Designing an antibody Fv against a Brassicaceae LYR protein

This site poses the problem of covering greasy side chains while satisfying the charges beside them. The target, a Complex 1 LYR protein domain-containing protein from Brassicaceae, presents a mostly helical surface where valines and tyrosines lie among arginines and carboxylates. All structures and all verdicts on binding here are computed, not measured.

Target sequence: MVSKSQVLSLCRSLLRTGRQYNDYNIRSYVKRRTLDGFRMNKSLTDPSKVNEAYAEGKAQLEVAERVLKVYLAYPPKTKNIMELKLQ

Starting Fv: VH: EVQLVESGGGLVQPGGSLRLSCAASGFTIRRYAMHWVRQAPGKGLEWVAYINTLYGETYYADSVKGRFTISADTSKNTAYLQMNSLRAEDTAVYYCARGSGGSFFPFLGMGYWGQGTLVTVSS VL: DIQMTQSPSSLSASVGDRVTITCRASQSINPFLAWYQQKPGKAPKLLIYSIALLQSGVPSRFSGSRSGTDFTLTISSLQPEDFATYYCQQTLFGSPYTFGQGTKVEIK

Predicted starting complex, target first:
Amino acid sequence: MVSKSQVLSLCRSLLRTGRQYNDYNIRSYVKRRTLDGFRMNKSLTDPSKVNEAYAEGKAQLEVAERVLKVYLAYPPKTKNIMELKLQ
Amino acid sequence: EVQLVESGGGLVQPGGSLRLSCAASGFTIRRYAMHWVRQAPGKGLEWVAYINTLYGETYYADSVKGRFTISADTSKNTAYLQMNSLRAEDTAVYYCARGSGGSFFPFLGMGYWGQGTLVTVSS
Amino acid sequence: DIQMTQSPSSLSASVGDRVTITCRASQSINPFLAWYQQKPGKAPKLLIYSIALLQSGVPSRFSGSRSGTDFTLTISSLQPEDFATYYCQQTLFGSPYTFGQGTKVEIK
């Protein structure tokens, strides 16, 4: 049986992976999808459907963490402040 | 086994309409982003549209926006592409594809593809 | 739109050769770059997503990397079944999922 504590831990972990992206669009998308996904699944009462949703979320977290590791190994180039001022 | 089967292609006059279908089996389309990608004869790949039914999200290439509509019927496990105001440049093989990362993380490319359906727009 | 420019447009190589294909993005897409293989008359097959992550069932001779806005697909030892056209694709949400023009790999 999936506990409320496990669900909250999953939500926090997904939000944490999203916050590590330098790109605002990626951060906003991951945040929005995480919160929307939990709201959409919050009303589930059937234990088997709750277990399925949790398993899907865990699998997606594992993928998101692998992608984040690649991102951190190849960070996006950020323009320096002098370049931004000259524009 | 994951399978995607496109249908509904054919010959149509400019200005006409067609609806393509993508029947999915071996997975639930609600759990994955579904895409349409087209390839004109002898040309490269062009992404057309995607739908994420879990989140009610659709997105379109600029070349088809306003003319094409992607939709899904989760009870039939089928995605659709409604194509209106067709032009000669819409002539292509149209592929249906499933995203690799599930509905939450649709950034991972497309891991499963159908065999395509040919649309010919010609007077 | 994000332009994806592949080079070369075609190449010839022998079985066993190391083959390198490059894709350049017109702006930052990191890490959302995928590579596909397409054989004549067939649908594309996903090889690599997120720059360097191998899709399940793809041989380890395929690898991906990045330097700046340049992304590279490498086949470490070309096999007869690797004769195909290869496409890169940016998969950054919020813009069209643009493909490169393709690179045709021919057996010498």

H: and L: mark the binder's heavy and light chains, and residues without a prefix belong to the target. Numbering runs sequentially along each chain. Each mutant is built on the current lead, initially the starting Fv, and compared with it.

The first mutant, H:R31K with H:E57D and L:P31V, is expected to leave binding about as it is. In CDR-H1, lysine keeps the arginine's salt bridge to Glu52 but lets go of Glu56. The shorter H:Asp57 in CDR-H2 still pairs with Arg33, and L:Val31 in CDR-L1 adds Val70 to the proline's contact with Tyr71. These conservative replacements are not kept.

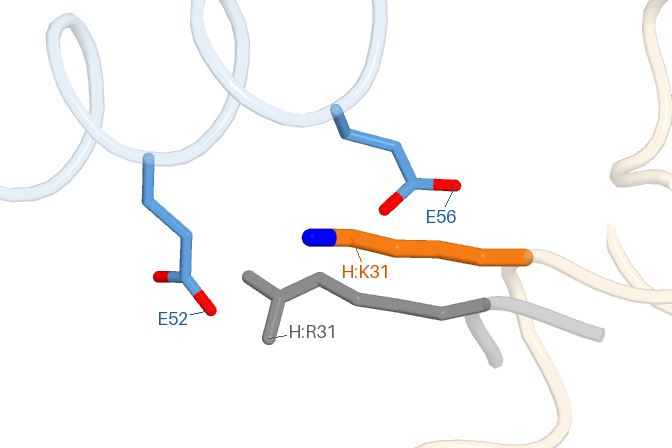
H:R31K near Glu52 and Glu56, with the old side chain gray, the new one orange and target residues blue. Throughout, dashed lines are the polar contacts of just the one model drawn; a bond that most other predictions lack is treated as absent in the text.

With H:F107M, L:S50N and L:L53T, the Fv is predicted to bind about as strongly as the current lead. Methionine takes over the phenylalanine's place against Tyr29. In CDR-L2, L:Ser50 lay against Val67 and L:Leu53 against Arg66, Val67 and Val70, whereas their polar successors only graze the valines. A new hydrogen bond from the H:Phe104 backbone to Tyr29 may compensate. The lead is unchanged.

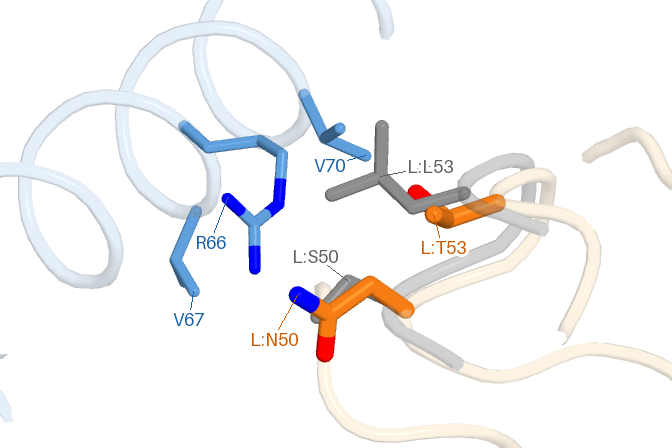
L:L53T and L:S50N near Arg66, Val67 and Val70.

Predicted affinity following H:F105Y is maintained. This CDR-H3 ring still rests on Ala64 and Val67, now also meets Val30, and offers its hydroxyl to Tyr21. Burying a hydroxyl costs desolvation, which may cancel the new bond's value. Phenylalanine stays.

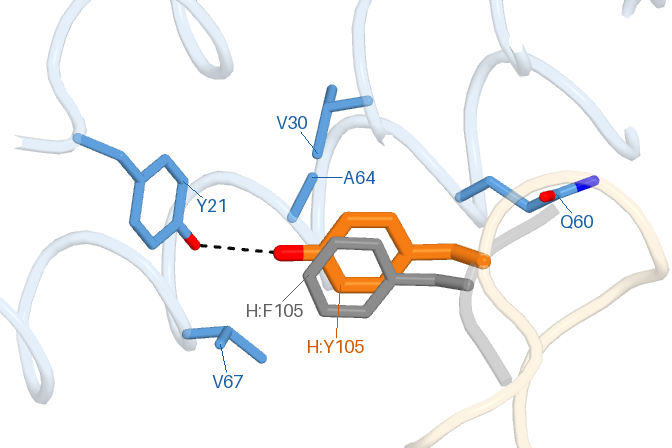
H:F105Y among Tyr21, Val30, Gln60, Ala64 and Val67.

After H:Y50M, H:Y55R and H:L108F, the binder should show parity in affinity with the current lead. H:Tyr55 in CDR-H2 lay across Arg33, Asp36 and Met40 and hydrogen-bonded to the Arg33 backbone. Arginine trades this for a salt bridge to Asp36, with its charge close to Arg33. H:Phe108 extends the leucine's Val63 contact to Ala64 and Val67, while H:Met50 drops a marginal touch on Tyr29. Gains and losses may balance, and none is adopted.

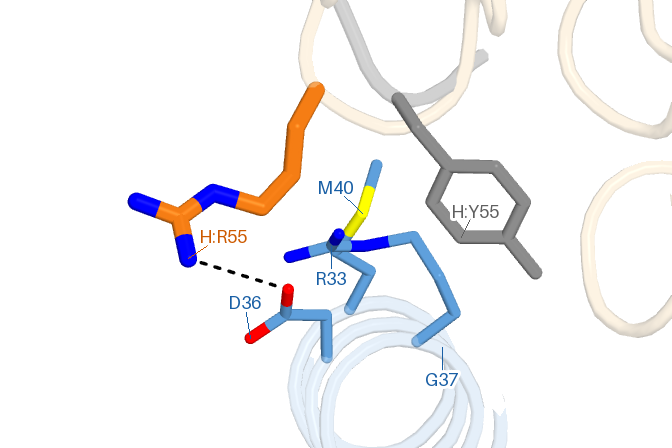
H:Y55R near Arg33, Asp36, Gly37 and Met40.

As far as predicted binding goes, L:N30V is neutral. The CDR-L1 asparagine's hydrogen bond to the Tyr74 backbone gives way to nonpolar contact with Tyr71. The two seem worth about the same, and asparagine stays.

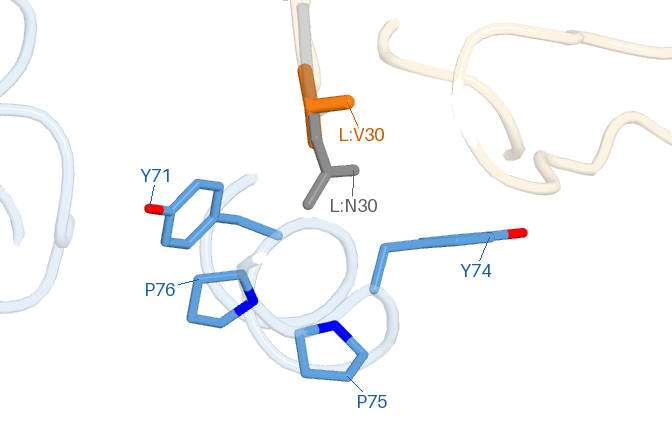
L:N30V near Tyr71, Tyr74, Pro75 and Pro76.

The model says L:N30S with L:P31V leaves the strength of the interface intact. Serine only brushes Ile26 and Tyr71, while valine meets Tyr71 as proline did. Both L:Asn30 and the framework residue L:Arg66 give up their bonds to the Tyr74 backbone, suggesting that these contribute little. The pair is set aside.

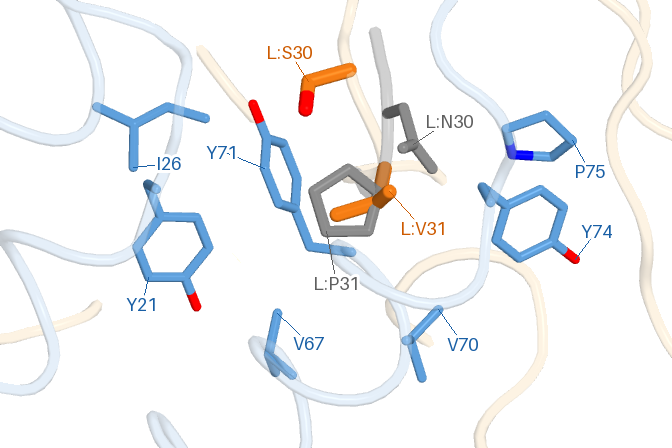
L:P31V and L:N30S near Ile26, Val70, Tyr71 and Tyr74.

H:F105W with H:P106T is expected to improve binding. The larger indole keeps Ala64, leaves Val67 and reaches Tyr29, Val30 and Gln60. Proline simply leaned on Tyr29, but threonine hydrogen-bonds to it through both backbone and side chain, and the H:Phe104 backbone joins in. Broader packing and better polar pairing in CDR-H3 could each contribute. This mutant becomes the current lead.

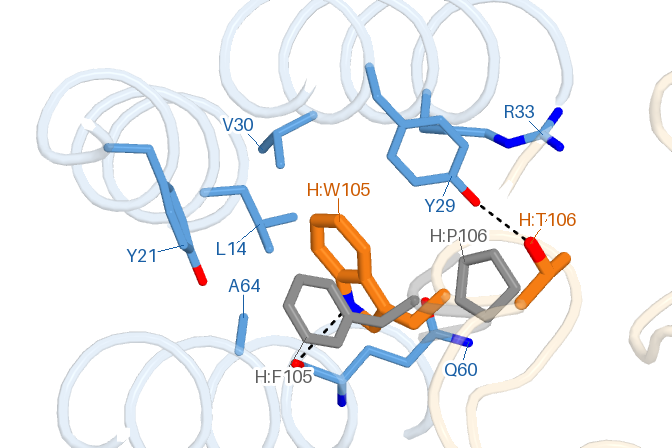
H:F105W and H:P106T near Tyr29, Val30, Gln60 and Ala64.

Given L:Y49F, the Fv is predicted to bind just as strongly. This framework ring only skims Val63 and Arg66 with or without its hydroxyl, so there is apparently little to gain or lose. Tyrosine stays.

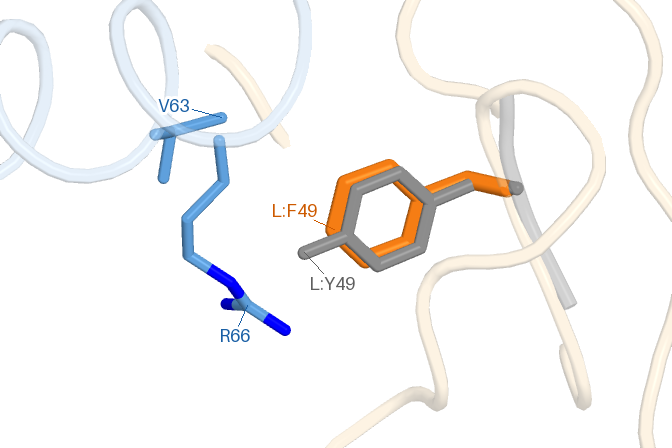
L:Y49F beside Val63 and Arg66.

Predicted affinity following H:L54F, H:E57D and L:F93I increases. In CDR-H2, phenylalanine adds Gly37 to the leucine's contact with Met40, and a glycine leaves room for a flat ring to approach a helix. H:Asp57 pairs with Arg33 alone, where glutamate in the lead also reached Arg32. In CDR-L3, isoleucine keeps Ile26 and Tyr29 but releases Asn25. The new ring is a plausible contributor, though it is not tested alone. All three enter the lead.

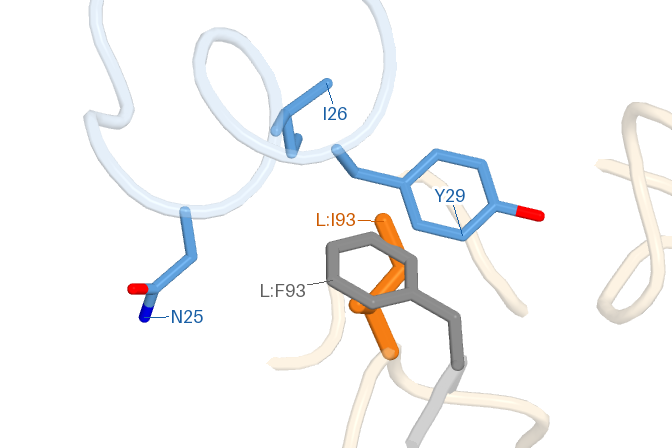
L:F93I near Asn25, Ile26 and Tyr29.

After H:G101T, the binder should show a gain in affinity over the current lead. The CDR-H3 glycine merely came near Gln60, whereas threonine settles against Val63. As the sole replacement it earns the credit, probably by covering nonpolar surface and perhaps by stiffening the loop. It is carried forward.

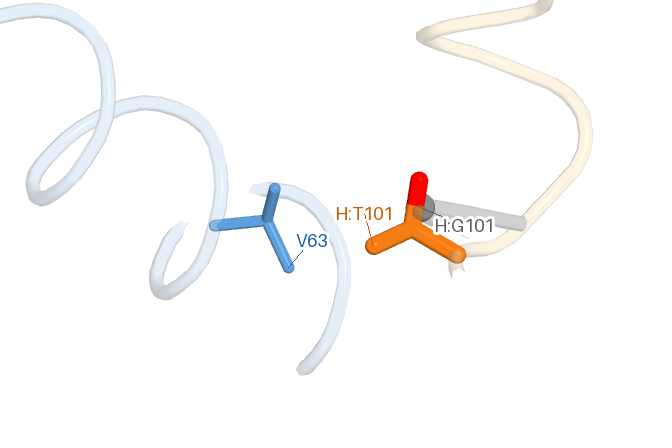
H:G101T beside Val63.

For predicted binding, H:Y55F with H:S103Y and L:P31R is severely detrimental. H:Phe55 still covers the tyrosine's patch but cannot hydrogen-bond to the Arg33 backbone. H:Tyr103 in CDR-H3 adds bulk while engaging as loosely as serine did, and L:Arg31 abandons Tyr71 without finding a steady partner. H:Phe104 also loses its backbone bond to Arg33, and H:Trp105 slips off Tyr29. The blame cannot be apportioned, and the lead stands.

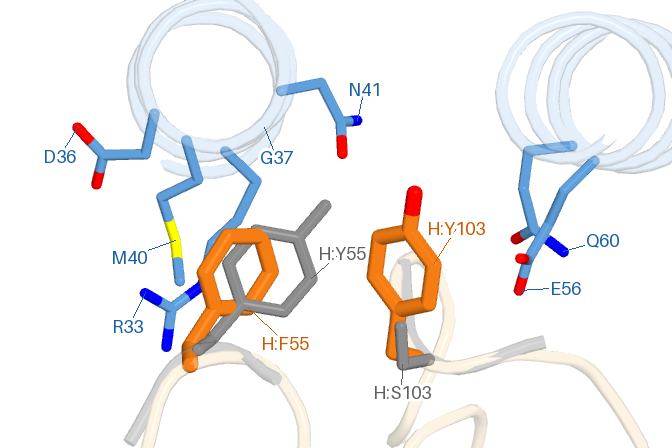
H:Y55F and H:S103Y near Arg33, Asp36, Met40, Asn41 and Glu56.

The model says H:Y55H, H:W105V and L:N30T together greatly weaken the interface. Histidine bonds to Asp36 but gives up Arg33 and Met40. Valine hardly reaches Gln60, vacating the indole's place on Tyr29, Val30, Val63 and Ala64. L:Thr30 loses the asparagine's hold on Tyr71 and Tyr74, and the whole pose shifts. Shrinking two well-seated aromatics seems the likeliest cause, since position L:30 tolerated earlier changes. None is kept.

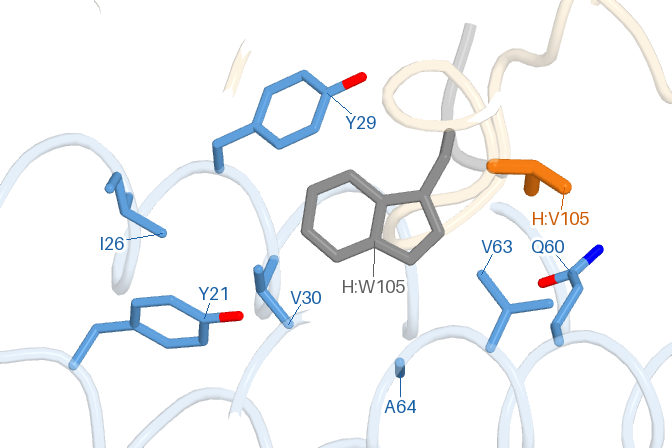
H:W105V near Tyr29, Val30, Gln60, Val63 and Ala64.

H:Y55R, this time alone, is expected to weaken binding. Arginine again pairs with Asp36, but sits near the like charges of Arg32 and Arg33 and forfeits Met40 and the bond to the Arg33 backbone. H:Phe104 and H:Thr106 lose their Arg33 hydrogen bonds too. The salt bridge apparently cannot pay for this. In the earlier neutral mutant, the accompanying replacements or the different CDR surroundings may have hidden the cost. Tyrosine stays.

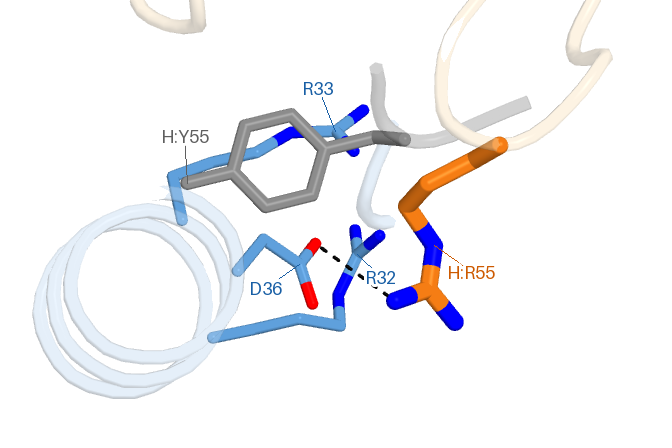
H:Y55R near Arg32, Arg33 and Asp36, with the old binder laid onto the new pose.

Carrying L:I51V and L:A52P, the Fv is predicted to bind less strongly. Isoleucine in CDR-L2 bridged Val70 and Tyr74, while valine only skirts Val70. Proline reaches Val70 where alanine had no steady contact, but L:Leu53 leaves Val67 and L:Asn30 leaves Tyr71. Proline's backbone constraint may be unsettling the loop, although the two effects are not separated. The lead stands.

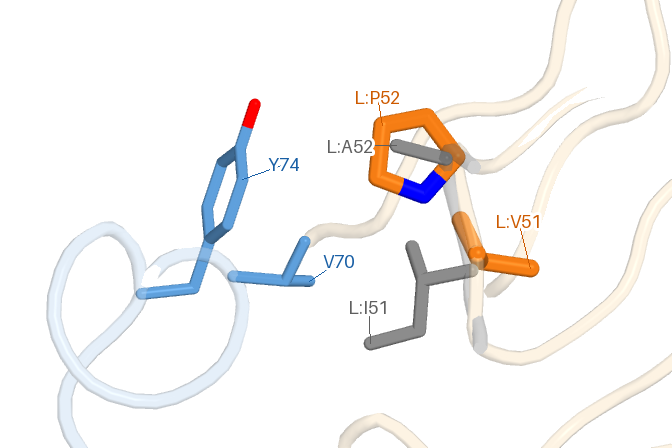
L:I51V and L:A52P near Val70 and Tyr74.

Predicted affinity following H:R31T, H:F54L and H:D57E decreases. Threonine makes no steady contact, though H:Arg31 was only grazing Glu56 in this lead. Leucine keeps Met40 but loses Gly37, and glutamate regains Arg32 alongside Arg33. This undoes two replacements from an earlier gain, which fits a preference for the ring at H:54 without proving it. The mutant is dropped.

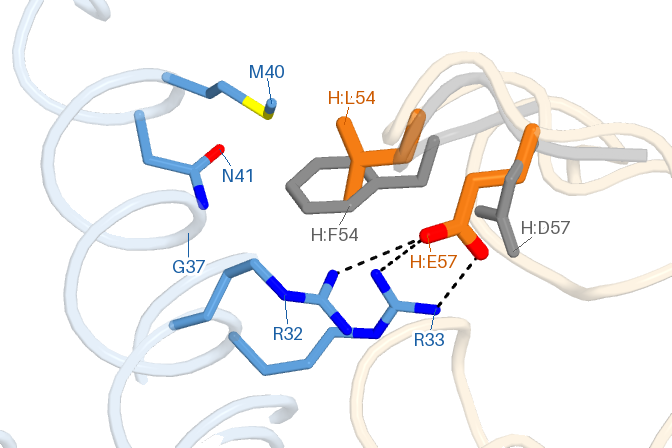
H:F54L and H:D57E near Arg32, Arg33, Gly37 and Met40.

After H:S103E, H:T106M and L:I51W, the binder should show a loss in affinity relative to the current lead. Methionine rests on Tyr21, sacrificing the threonine's hydrogen bonds to Tyr29 and Arg33. H:Glu103 finds Tyr29 through its backbone, where serine was only loosely engaged, and tryptophan covers the same Val70 and Tyr74 as isoleucine. The pose shifts, with H:Phe54 leaving Gly37 and H:Tyr55 leaving Met40. Disturbed CDR-H3 hydrogen bonding is one plausible cause, and nothing is kept.

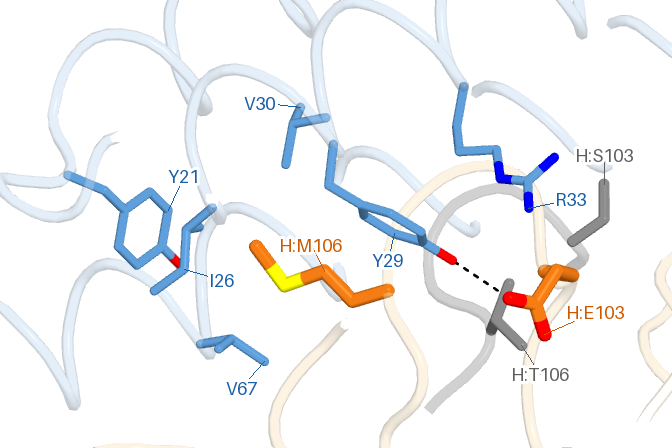
H:T106M and H:S103E near Tyr21, Tyr29 and Arg33, with the old binder laid onto the new pose.

As far as predicted binding goes, H:F107H with L:P31I and L:I51V is beneficial. Histidine stays against Tyr29 and isoleucine against Tyr71, like their predecessors, while L:Val51 keeps Tyr74 but releases Val70. H:Trp105 withdraws from Val63 and Ala64, and H:Thr106 from Arg33, so the contacts do not explain the gain. L:I51V evidently can be accommodated when L:Ala52 is retained in this combination. This mutant becomes the current lead.

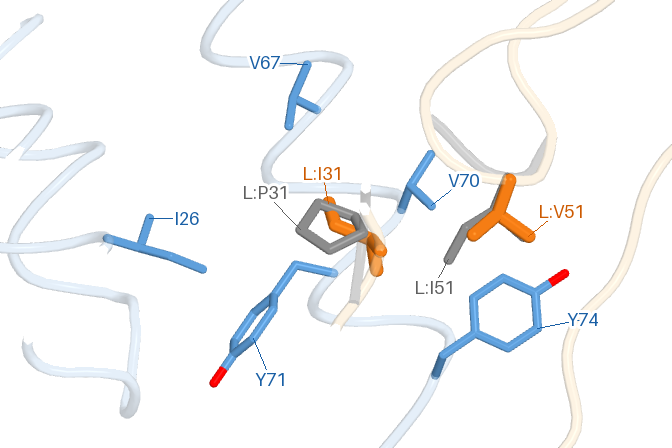
L:P31I and L:I51V near Val70, Tyr71 and Tyr74.

That last mutant is the best of the run, with a confidently modelled interface and predicted binding far better than the starting Fv's. It carries H:L54F, H:E57D, H:G101T, H:F105W, H:P106T, H:F107H, L:P31I, L:I51V and L:F93I.

Final Fv: VH: EVQLVESGGGLVQPGGSLRLSCAASGFTIRRYAMHWVRQAPGKGLEWVAYINTFYGDTYYADSVKGRFTISADTSKNTAYLQMNSLRAEDTAVYYCARGSTGSFWTHLGMGYWGQGTLVTVSS VL: DIQMTQSPSSLSASVGDRVTITCRASQSINIFLAWYQQKPGKAPKLLIYSVALLQSGVPSRFSGSRSGTDFTLTISSLQPEDFATYYCQQTLIGSPYTFGQGTKVEIK

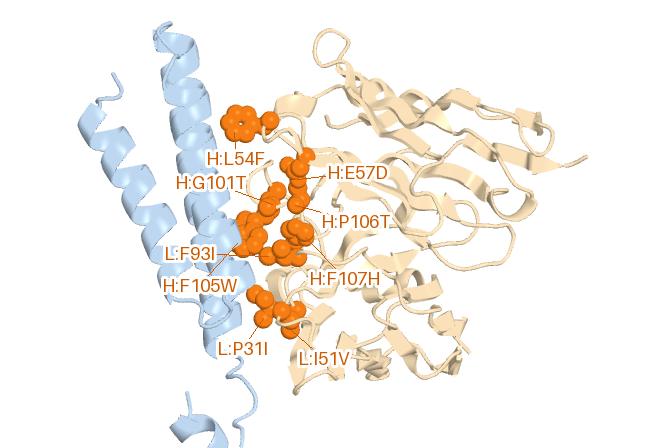
The final complex, with the target pale blue, the binder pale orange and side chains that differ from the start shown as orange spheres.

The predictions favor a binder whose CDR-H3 gathers around Tyr29 and Val30. That means large aromatics at H:104 and H:105, a small hydrogen-bonding residue at H:106 and a ring at H:107. Threonine at H:101, against Val63, is the only gain traced to a single replacement. Along the stretch from Arg33 to Met40, they favor phenylalanine at H:54 over Gly37, tyrosine at H:55 with its hydroxyl available to the Arg33 backbone, and a carboxylate at H:57 for the Arg33 side chain. In the light chain, the favored design puts aliphatic residues at L:31, L:51, L:53 and L:93 against Tyr71, Tyr74, the Val67 and Val70 patch, and Ile26, respectively, though this side tolerates several changes.

The clearest thing to avoid is arginine at H:55, beside the target's own arginines. With less certainty, because they came in groups, the predictions also disfavor removing the H:55 hydroxyl, shrinking H:105, and placing methionine at H:106, arginine at L:31 or proline at L:52. Overall they favor close nonpolar packing supported by backbone hydrogen bonds more than additional salt bridges.